The starting design was a nanobody modelled against a MutT/nudix family protein from Bacteroidota.

Target sequence: MSTYTSKIFVTVDILVINNETEEILLIKRLNEPFKDCWALPGGFVDENEDLEAAAHRELKEETNLEVEELYQIGAFGTPGRDPRGHMISIAYLGYSNDTENTKAMDDAKELKWFNINNLPKLAFDHREIIEMAITE

Starting nanobody: EVQLVESGGGLVQPGGSLRLSCTTSTSISSLLSMGWYRQAPGKQRELVASINSNGYLWYADSMKGRFTISRDNARNTVFLEMNNLTTEDTAVYYCNAIELTPSKKFLDYWGQGTQVTVSS

Modelled complex:
Amino acid sequence: MSTYTSKIFVTVDILVINNETEEILLIKRLNEPFKDCWALPGGFVDENEDLEAAAHRELKEETNLEVEELYQIGAFGTPGRDPRGHMISIAYLGYSNDTENTKAMDDAKELKWFNINNLPKLAFDHREIIEMAITE
Amino acid sequence: EVQLVESGGGLVQPGGSLRLSCTTSTSISSLLSMGWYRQAPGKQRELVASINSNGYLWYADSMKGRFTISRDNARNTVFLEMNNLTTEDTAVYYCNAIELTPSKKFLDYWGQGTQVTVSS
Repeated sequence: MSTYTSKIFVTVDILVINNETEEILLIKRLNEPFKDCWALPGGFVDENEDLEAAAHRELKEETNLEVEELYQIGAFGTPGRDPRGHMISIAYLGYSNDTENTKAMDDAKELKWFNINNLPKLAFDHREIIEMAITE
Repeated sequence: EVQLVESGGGLVQPGGSLRLSCTTSTSISSLLSMGWYRQAPGKQRELVASINSNGYLWYADSMKGRFTISRDNARNTVFLEMNNLTTEDTAVYYCNAIELTPSKKFLDYWGQGTQVTVSS
């Protein structure tokens, strides 16, 4: 009997937009690769976890933010987009005007809202994810 | 704990070549990825190249075409072939390994570094 061991991993990345200020929430990465670059909140989908549930969980864990609805906006799976391994990211979009609650920083190095027309240097392919979302 | 031992650094003239080696204390196939970082004096450490468990290669844009990463799973060794070196390639080169734990944590392991000096 053979066993199947996946060499492809699935993550989620969450784009939260404040439509009133035209800002997007980003975290500052603590570890290599792309240490000190800004990135979308995100992480692995856990075993037996639904994608939307993973997106809500990762958003809460990294930013303390909860949103009512997250919309799946695409999959980003080009090999090499993540130098650590073959990572496919399922991107989610949500909206929030609650900028005050995201200032609580547990385990994250830094958390900040950025104007979507003046984004910082971004890790991985996260600029492509954001650009796709704002042109839809 | 994963132990990493680099070798192959040294002094080389501009336009020259070097081959760096990094041997691990564990099977390479049990690691998510291995790679090479470098740090020049006064600069931040930067990723040069990596090879993941699937064999996919990643290179920083400035190294494409000059550097080649490869691995020998049987010998638990990763190589960096560096060609057409310039003085801007002078740095300490660090081997890095990434383990993904069963609890979904990334663990980084680092070698001691090997000095590469490119000077005329």

Numbering runs sequentially along each chain, without an antibody scheme. The nanobody's CDR2 lay along the target's P79–H86 loop, with S50 hydrogen-bonded to the backbone of P83 and framework L47 alongside. CDR3 covered the target's R84 and its strand residue F44, while L32 of CDR1 met F9 on another strand. Framework residues Y37 and W110 rested against the target's E32. None of these binders was made or assayed, so all structures and effects on binding are computed predictions.

## Candidate 1: K104G

K104G was expected to reduce affinity. In CDR3, K104 had leaned against the target's F44, and with glycine the complex could not be placed reliably. Lysine's hydrocarbon stem can cover an aromatic ring, so the mutation probably removed useful packing and may also have loosened the loop.

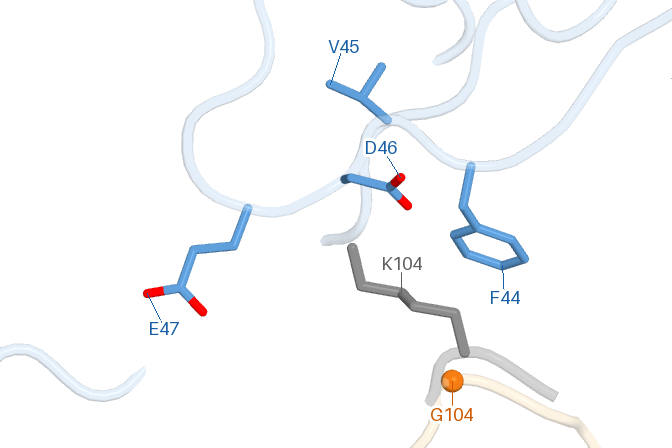
K104G near target F44 and D46, with the old side chain gray, the new one orange and target residues blue. Each close-up shows one of several predicted models, with close polar atoms joined by dashes; the text follows the consensus of the predictions, so the two can differ.

## Candidate 2: N52L

N52L left predicted affinity essentially unchanged. This CDR2 asparagine had only grazed the target's R84, G85 and H86, whereas leucine settled against G85. Binder L32 also reached G85, and Y56 traded H86 for G80 and a hydrogen bond to the P79 backbone, while N54 lost the target's K7. Gains and losses apparently cancelled, and the starting design remained the running best.

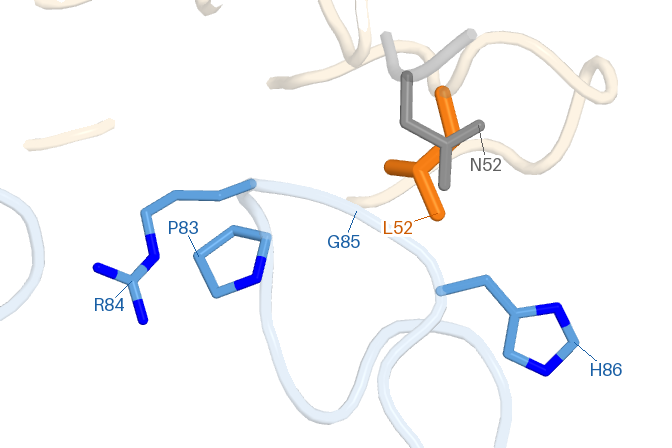
N52L beside target R84, G85 and H86.

## Candidate 3: S33P

A reduction in affinity was expected from S33P. The CDR1 serine had just brushed the target's R84, and the proline variant had no dependable binding geometry. So faint a contact hardly explains the loss; proline may instead have distorted CDR1 by restricting its backbone and removing an amide hydrogen.

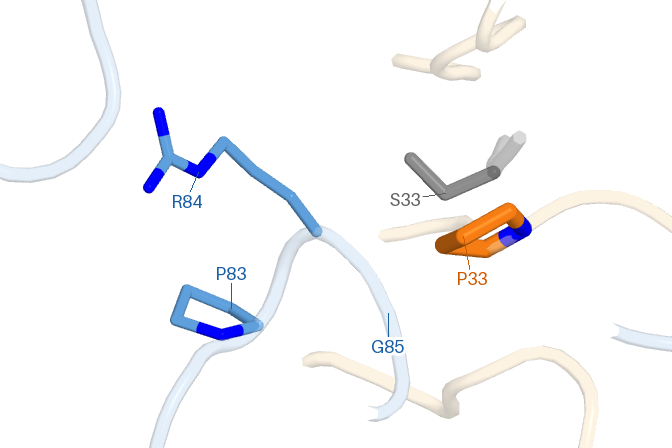
S33P with target P83, R84 and G85.

## Candidate 4: N54L

N54L, in CDR2, was expected to lower affinity. Asparagine had lain against the target's K7, while the model with leucine was too uncertain to show contacts. A polar amide plausibly suits the surroundings of a charged lysine better than a hydrocarbon does.

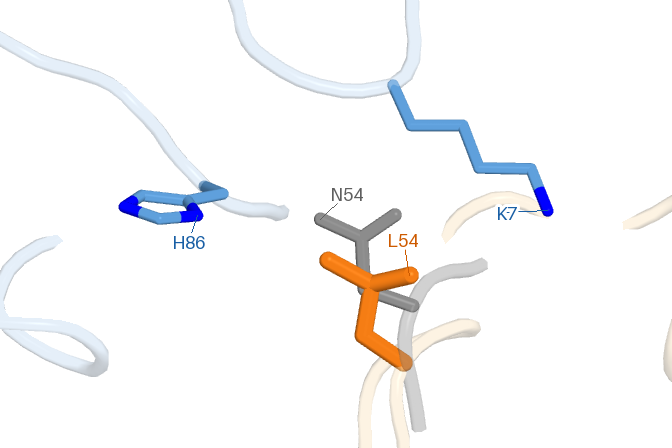
N54L near target K7 and H86.

## Candidate 5: S53W

With S53W, affinity was expected to fall sharply. The CDR2 serine had made no lasting contact with the target, and tryptophan left the nanobody without a convincing position. No lost contact accounts for this, but the large indole may have crowded the target or the binder's own loops.

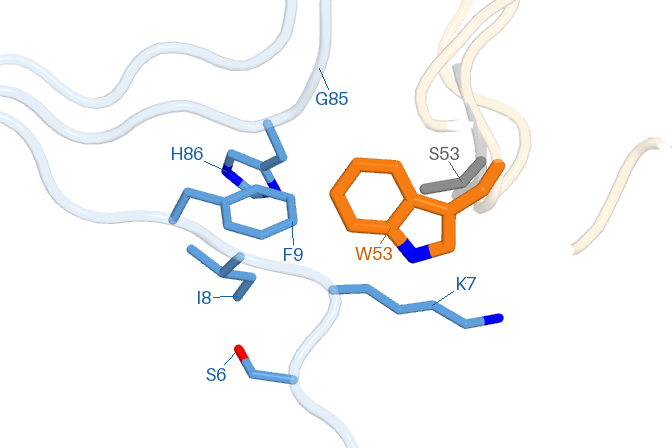
S53W laid onto the earlier design's pose, near target K7, F9 and H86.

## Candidate 6: N54L/F106W

Together, N54L/F106W were expected to reduce affinity greatly. Binder N54 had touched the target's K7, and F106 in CDR3 had sat against both F44 and R84; the variant's placement was unreliable. Since N54L alone had cost less, tryptophan probably added to the damage, perhaps by overfilling a space that fitted phenylalanine.

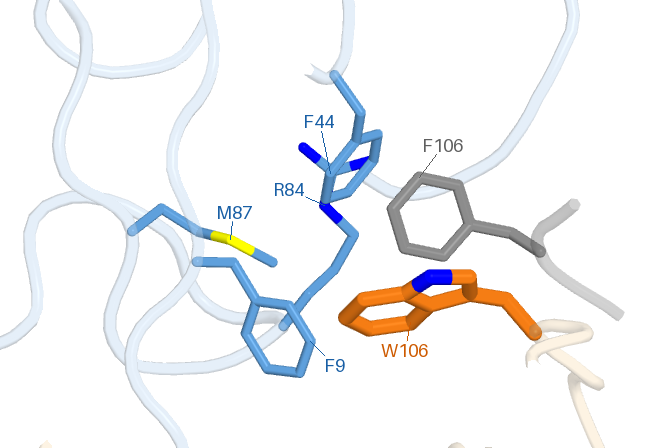
F106W among target F9, F44, R84 and M87.

## Candidate 7: Y56R/L100A

The expected effect of Y56R/L100A was a large drop in affinity. Y56 in CDR2 had contacted the target's H86, and L100 in CDR3 its F44, but no trustworthy complex emerged after the change. Arginine brought charge to a loop already carrying R84, and alanine removed most of a hydrophobic side chain. Either could have been responsible.

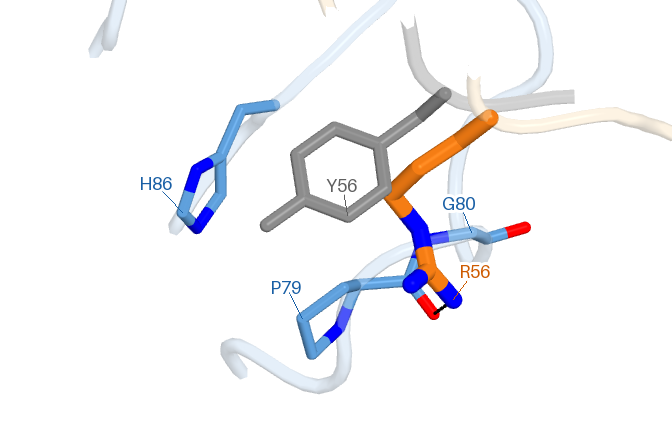
Y56R beside target P79, G80 and H86.

## Candidate 8: L32I/K104Q

L32I/K104Q was expected to weaken binding substantially. Binder L32 and K104 had covered the target's F9 and F44 respectively, and the variant's contacts could not be assigned with confidence. Isoleucine branches closer to the backbone than leucine, and glutamine offers less hydrocarbon than lysine, so either aromatic contact might have suffered.

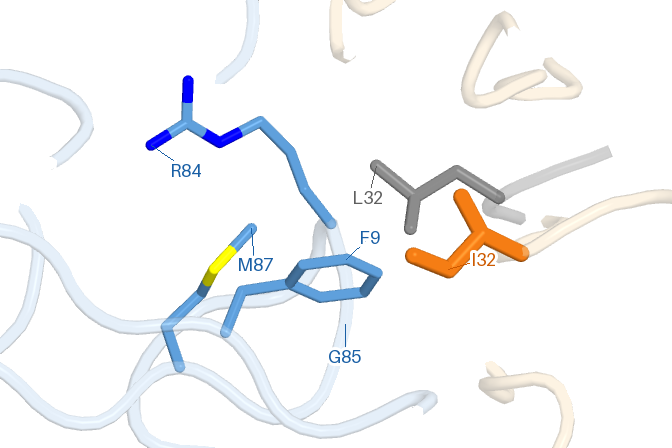
L32I with target F9, R84, G85 and M87.

## Candidate 9: L100F

For L100F, the expectation was reduced affinity. Leucine had fitted against the target's F44, whereas phenylalanine gave no well-defined complex. Hydrophobicity alone seemed insufficient here, and a flat, rigid ring may have fitted less well than a compact, branched chain.

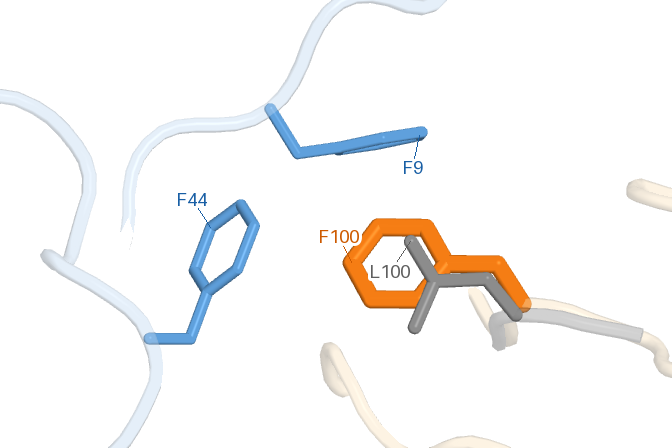
L100F next to target F9 and F44.

## Candidate 10: S29D/N52D

S29D/N52D was expected to enhance affinity, and became the running best. Position 29 in CDR1 made no persistent target contact as either serine or aspartate. At 52, aspartate rested against the target's G85, where asparagine had only skimmed the loop. Framework Q44 gained a hydrogen bond to the target's D36, and binder Y56 left H86. Negative charge near the target's R84 may have helped, although no salt bridge to it appeared and neither mutation was tried alone.

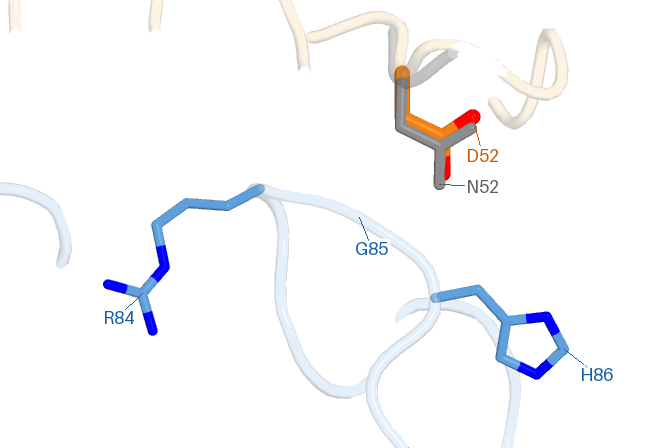
N52D beside target R84, G85 and H86.

## Candidate 11: S33Y

Added to the new running best, S33Y was expected to cut affinity severely. Binder S33 now sat against the target's R84, and with tyrosine the binding arrangement became uncertain. Taken with the proline result, this suggested that the position needs both a small side chain and an unrestricted backbone.

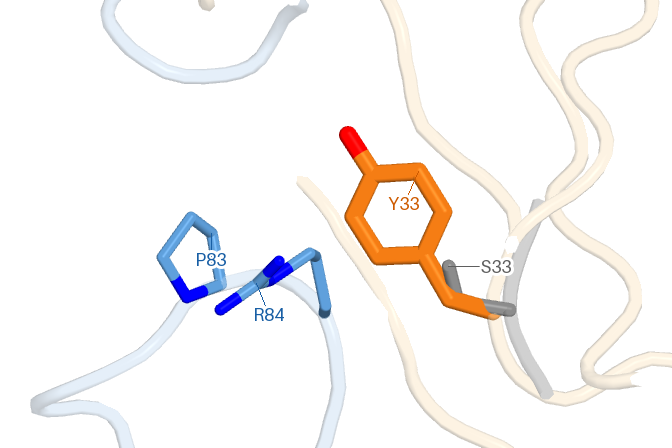
S33Y near target P83 and R84.

## Candidate 12: Y56M/K104L

Enhanced affinity was expected for Y56M/K104L, and both mutations were carried forward. In the running best, Y56 had lain over the target's P79 and G80, hydrogen-bonding to the P79 backbone. Methionine kept the packing without that bond. Leucine at 104 stayed on the target's F44, and binder S33 gained a hydrogen bond to the R84 backbone. Flexible methionine may follow the loop well, and leucine offers the ring a nonpolar partner without lysine's charge, but their contributions could not be separated.

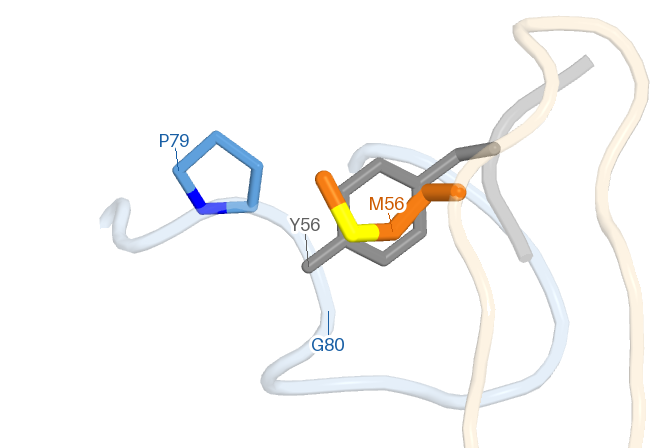
Y56M against target P79 and G80.

## Candidate 13: L100K

L100K was expected to bring a steep loss of affinity. By this stage binder L100 touched both F9 and F44 of the target, and the lysine variant could not be positioned with any certainty. Burying a charge between those rings would be costly. With the alanine and phenylalanine variants, this pointed to a need for a medium-sized aliphatic side chain.

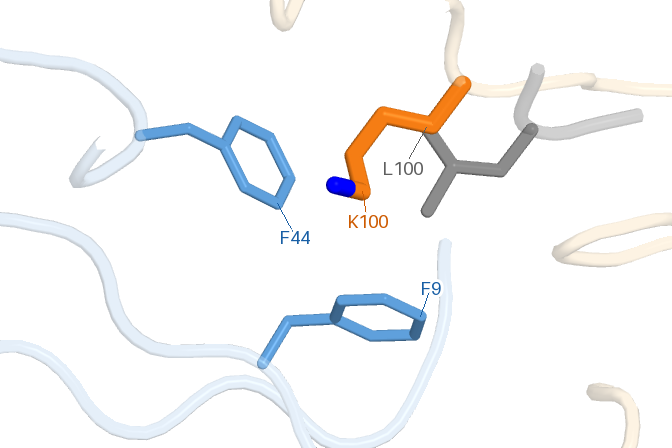
L100K with target F9 and F44.

## Candidate 14: I98V

Trimming CDR3 with I98V was expected to enhance affinity, making this the running best. Valine kept isoleucine's contact with the target's R84, while binder S33 lost its hydrogen bond to that residue's backbone. The contacts do not explain the gain, though a slightly smaller side chain may have left the arginine more room.

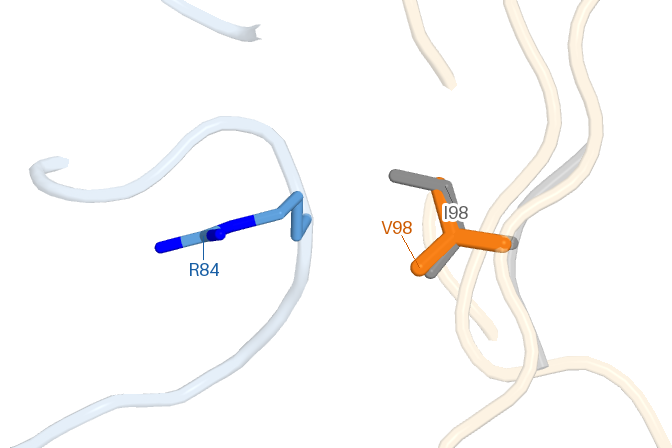
I98V against target R84.

## Candidate 15: D52S/L104Y

No appreciable change in affinity was expected from D52S/L104Y, and neither mutation was kept. Serine only brushed the target's R84 and G85, loosening aspartate's contact with G85, while tyrosine replaced leucine against F44. Binder R45 picked up the target's E32, and M56 reached G85. Position 104 seemed able to accommodate a ring, although opposing effects of the mutations could have cancelled.

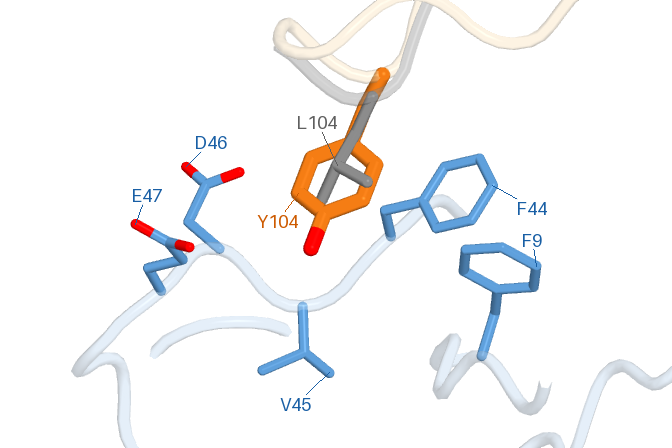
L104Y near target F9, F44 and D46.

## Candidate 16: S53K/F106M

S53K/F106M was expected to reduce affinity markedly. Binder S53 had been just within reach of the target's K7, but lysine found no steady partner. Methionine at 106 retained the target's F44 and R84 but lost M87, which phenylalanine had reached, and binder W58 came off the target's F34. Repulsion between the lysines or poorer filling at 106 could each have contributed.

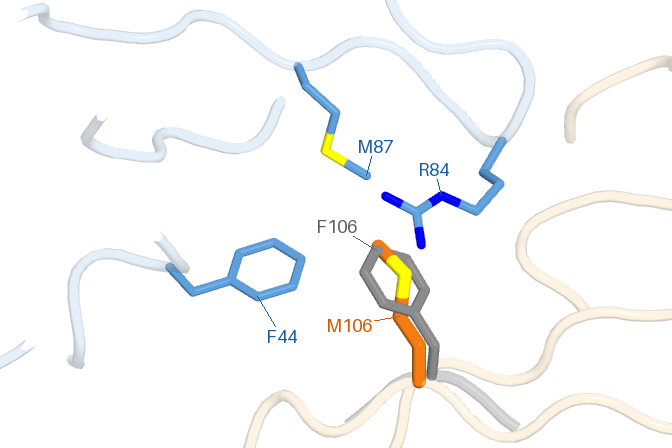
F106M among target F44, R84 and M87.

## Candidate 17: L104G

Affinity was expected to drop heavily with L104G. Glycine scarcely reached the target's F44, which leucine had covered, and binder V98 lost its contact with R84. As with K104G, the inference was that a substantial side chain here both covers the ring and helps hold CDR3 in place.

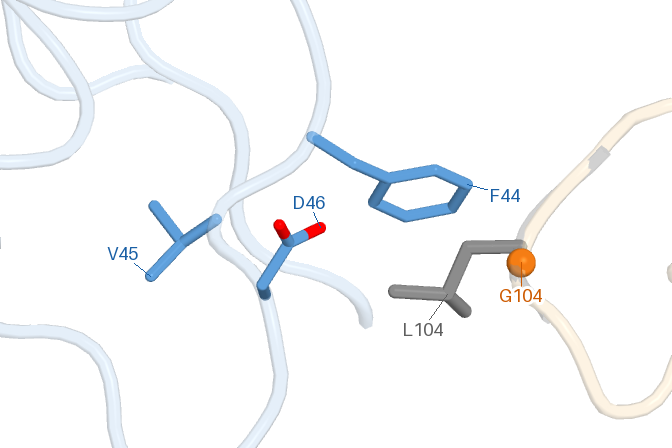
L104G near target F44, V45 and D46.

## Candidate 18: D52H/S53I

For D52H/S53I, a large reduction in affinity was expected. Histidine extended aspartate's G85 contact to the target's P83 and R84 and hydrogen-bonded to the P83 backbone, while isoleucine lost serine's faint touch on K7. Binder W58 left the target's F34 for G80, bonding to its backbone, and V98 lost R84. The new bonds may have come at the price of a shifted interface. Every enlargement at 53 had fared badly, so histidine could not be singled out.

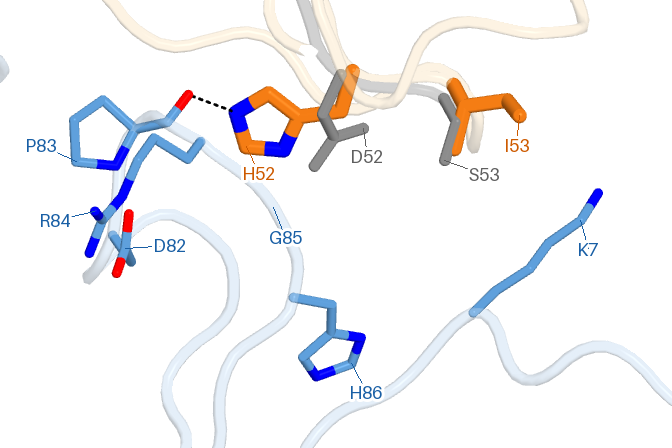
D52H/S53I near target K7, P83, R84 and G85.

## The final design

The best design overall was candidate 14, carrying S29D/N52D/Y56M/I98V/K104L. Its interface was modelled with confidence, and it was expected to have much higher affinity than the starting nanobody.

Final sequence: EVQLVESGGGLVQPGGSLRLSCTTSTSIDSLLSMGWYRQAPGKQRELVASIDSNGMLWYADSMKGRFTISRDNARNTVFLEMNNLTTEDTAVYYCNAVELTPSLKFLDYWGQGTQVTVSS

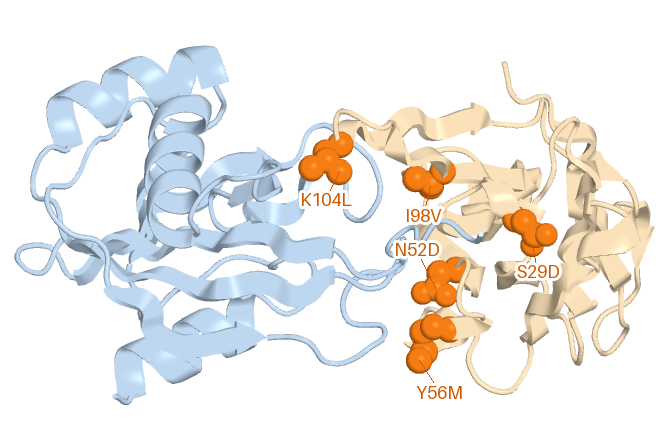
The whole final complex, with the target pale blue, the binder pale orange and side chains that differ from the start shown as orange spheres.

## What this target wants

The predictions favored closely fitted nonpolar cover for the target's F9, F44 and M87. That meant leucine at binder positions 32 and 100, phenylalanine at 106, and a sizeable hydrophobic side chain at 104, where leucine was kept and tyrosine seemed tolerable. Around the target's R84 they favored small residues, S33 and V98.

Along the rest of that target loop, the preferred arrangement had binder D52 against G85, M56 over P79 and G80, L47 and W58 against P83, and S50 bonded to the P83 backbone. Both aspartates and M56 arrived in paired mutations, so their individual value remained uncertain. At the edges, binder N54 met the target's K7, and W58 also reached F34. The framework surrounded the target's E32 with Y37, W110 and a salt bridge from R45, while Q44 hydrogen-bonded to D36. Neither these framework residues nor S50 and W58 were varied.

The models argued against glycine at binder position 104, charge or a ring at 100, proline or bulk at 33, bulk at 53, and leucine at 54. On this surface they favored a snug fit of suitably sized side chains over added bulk or extra hydrogen bonds.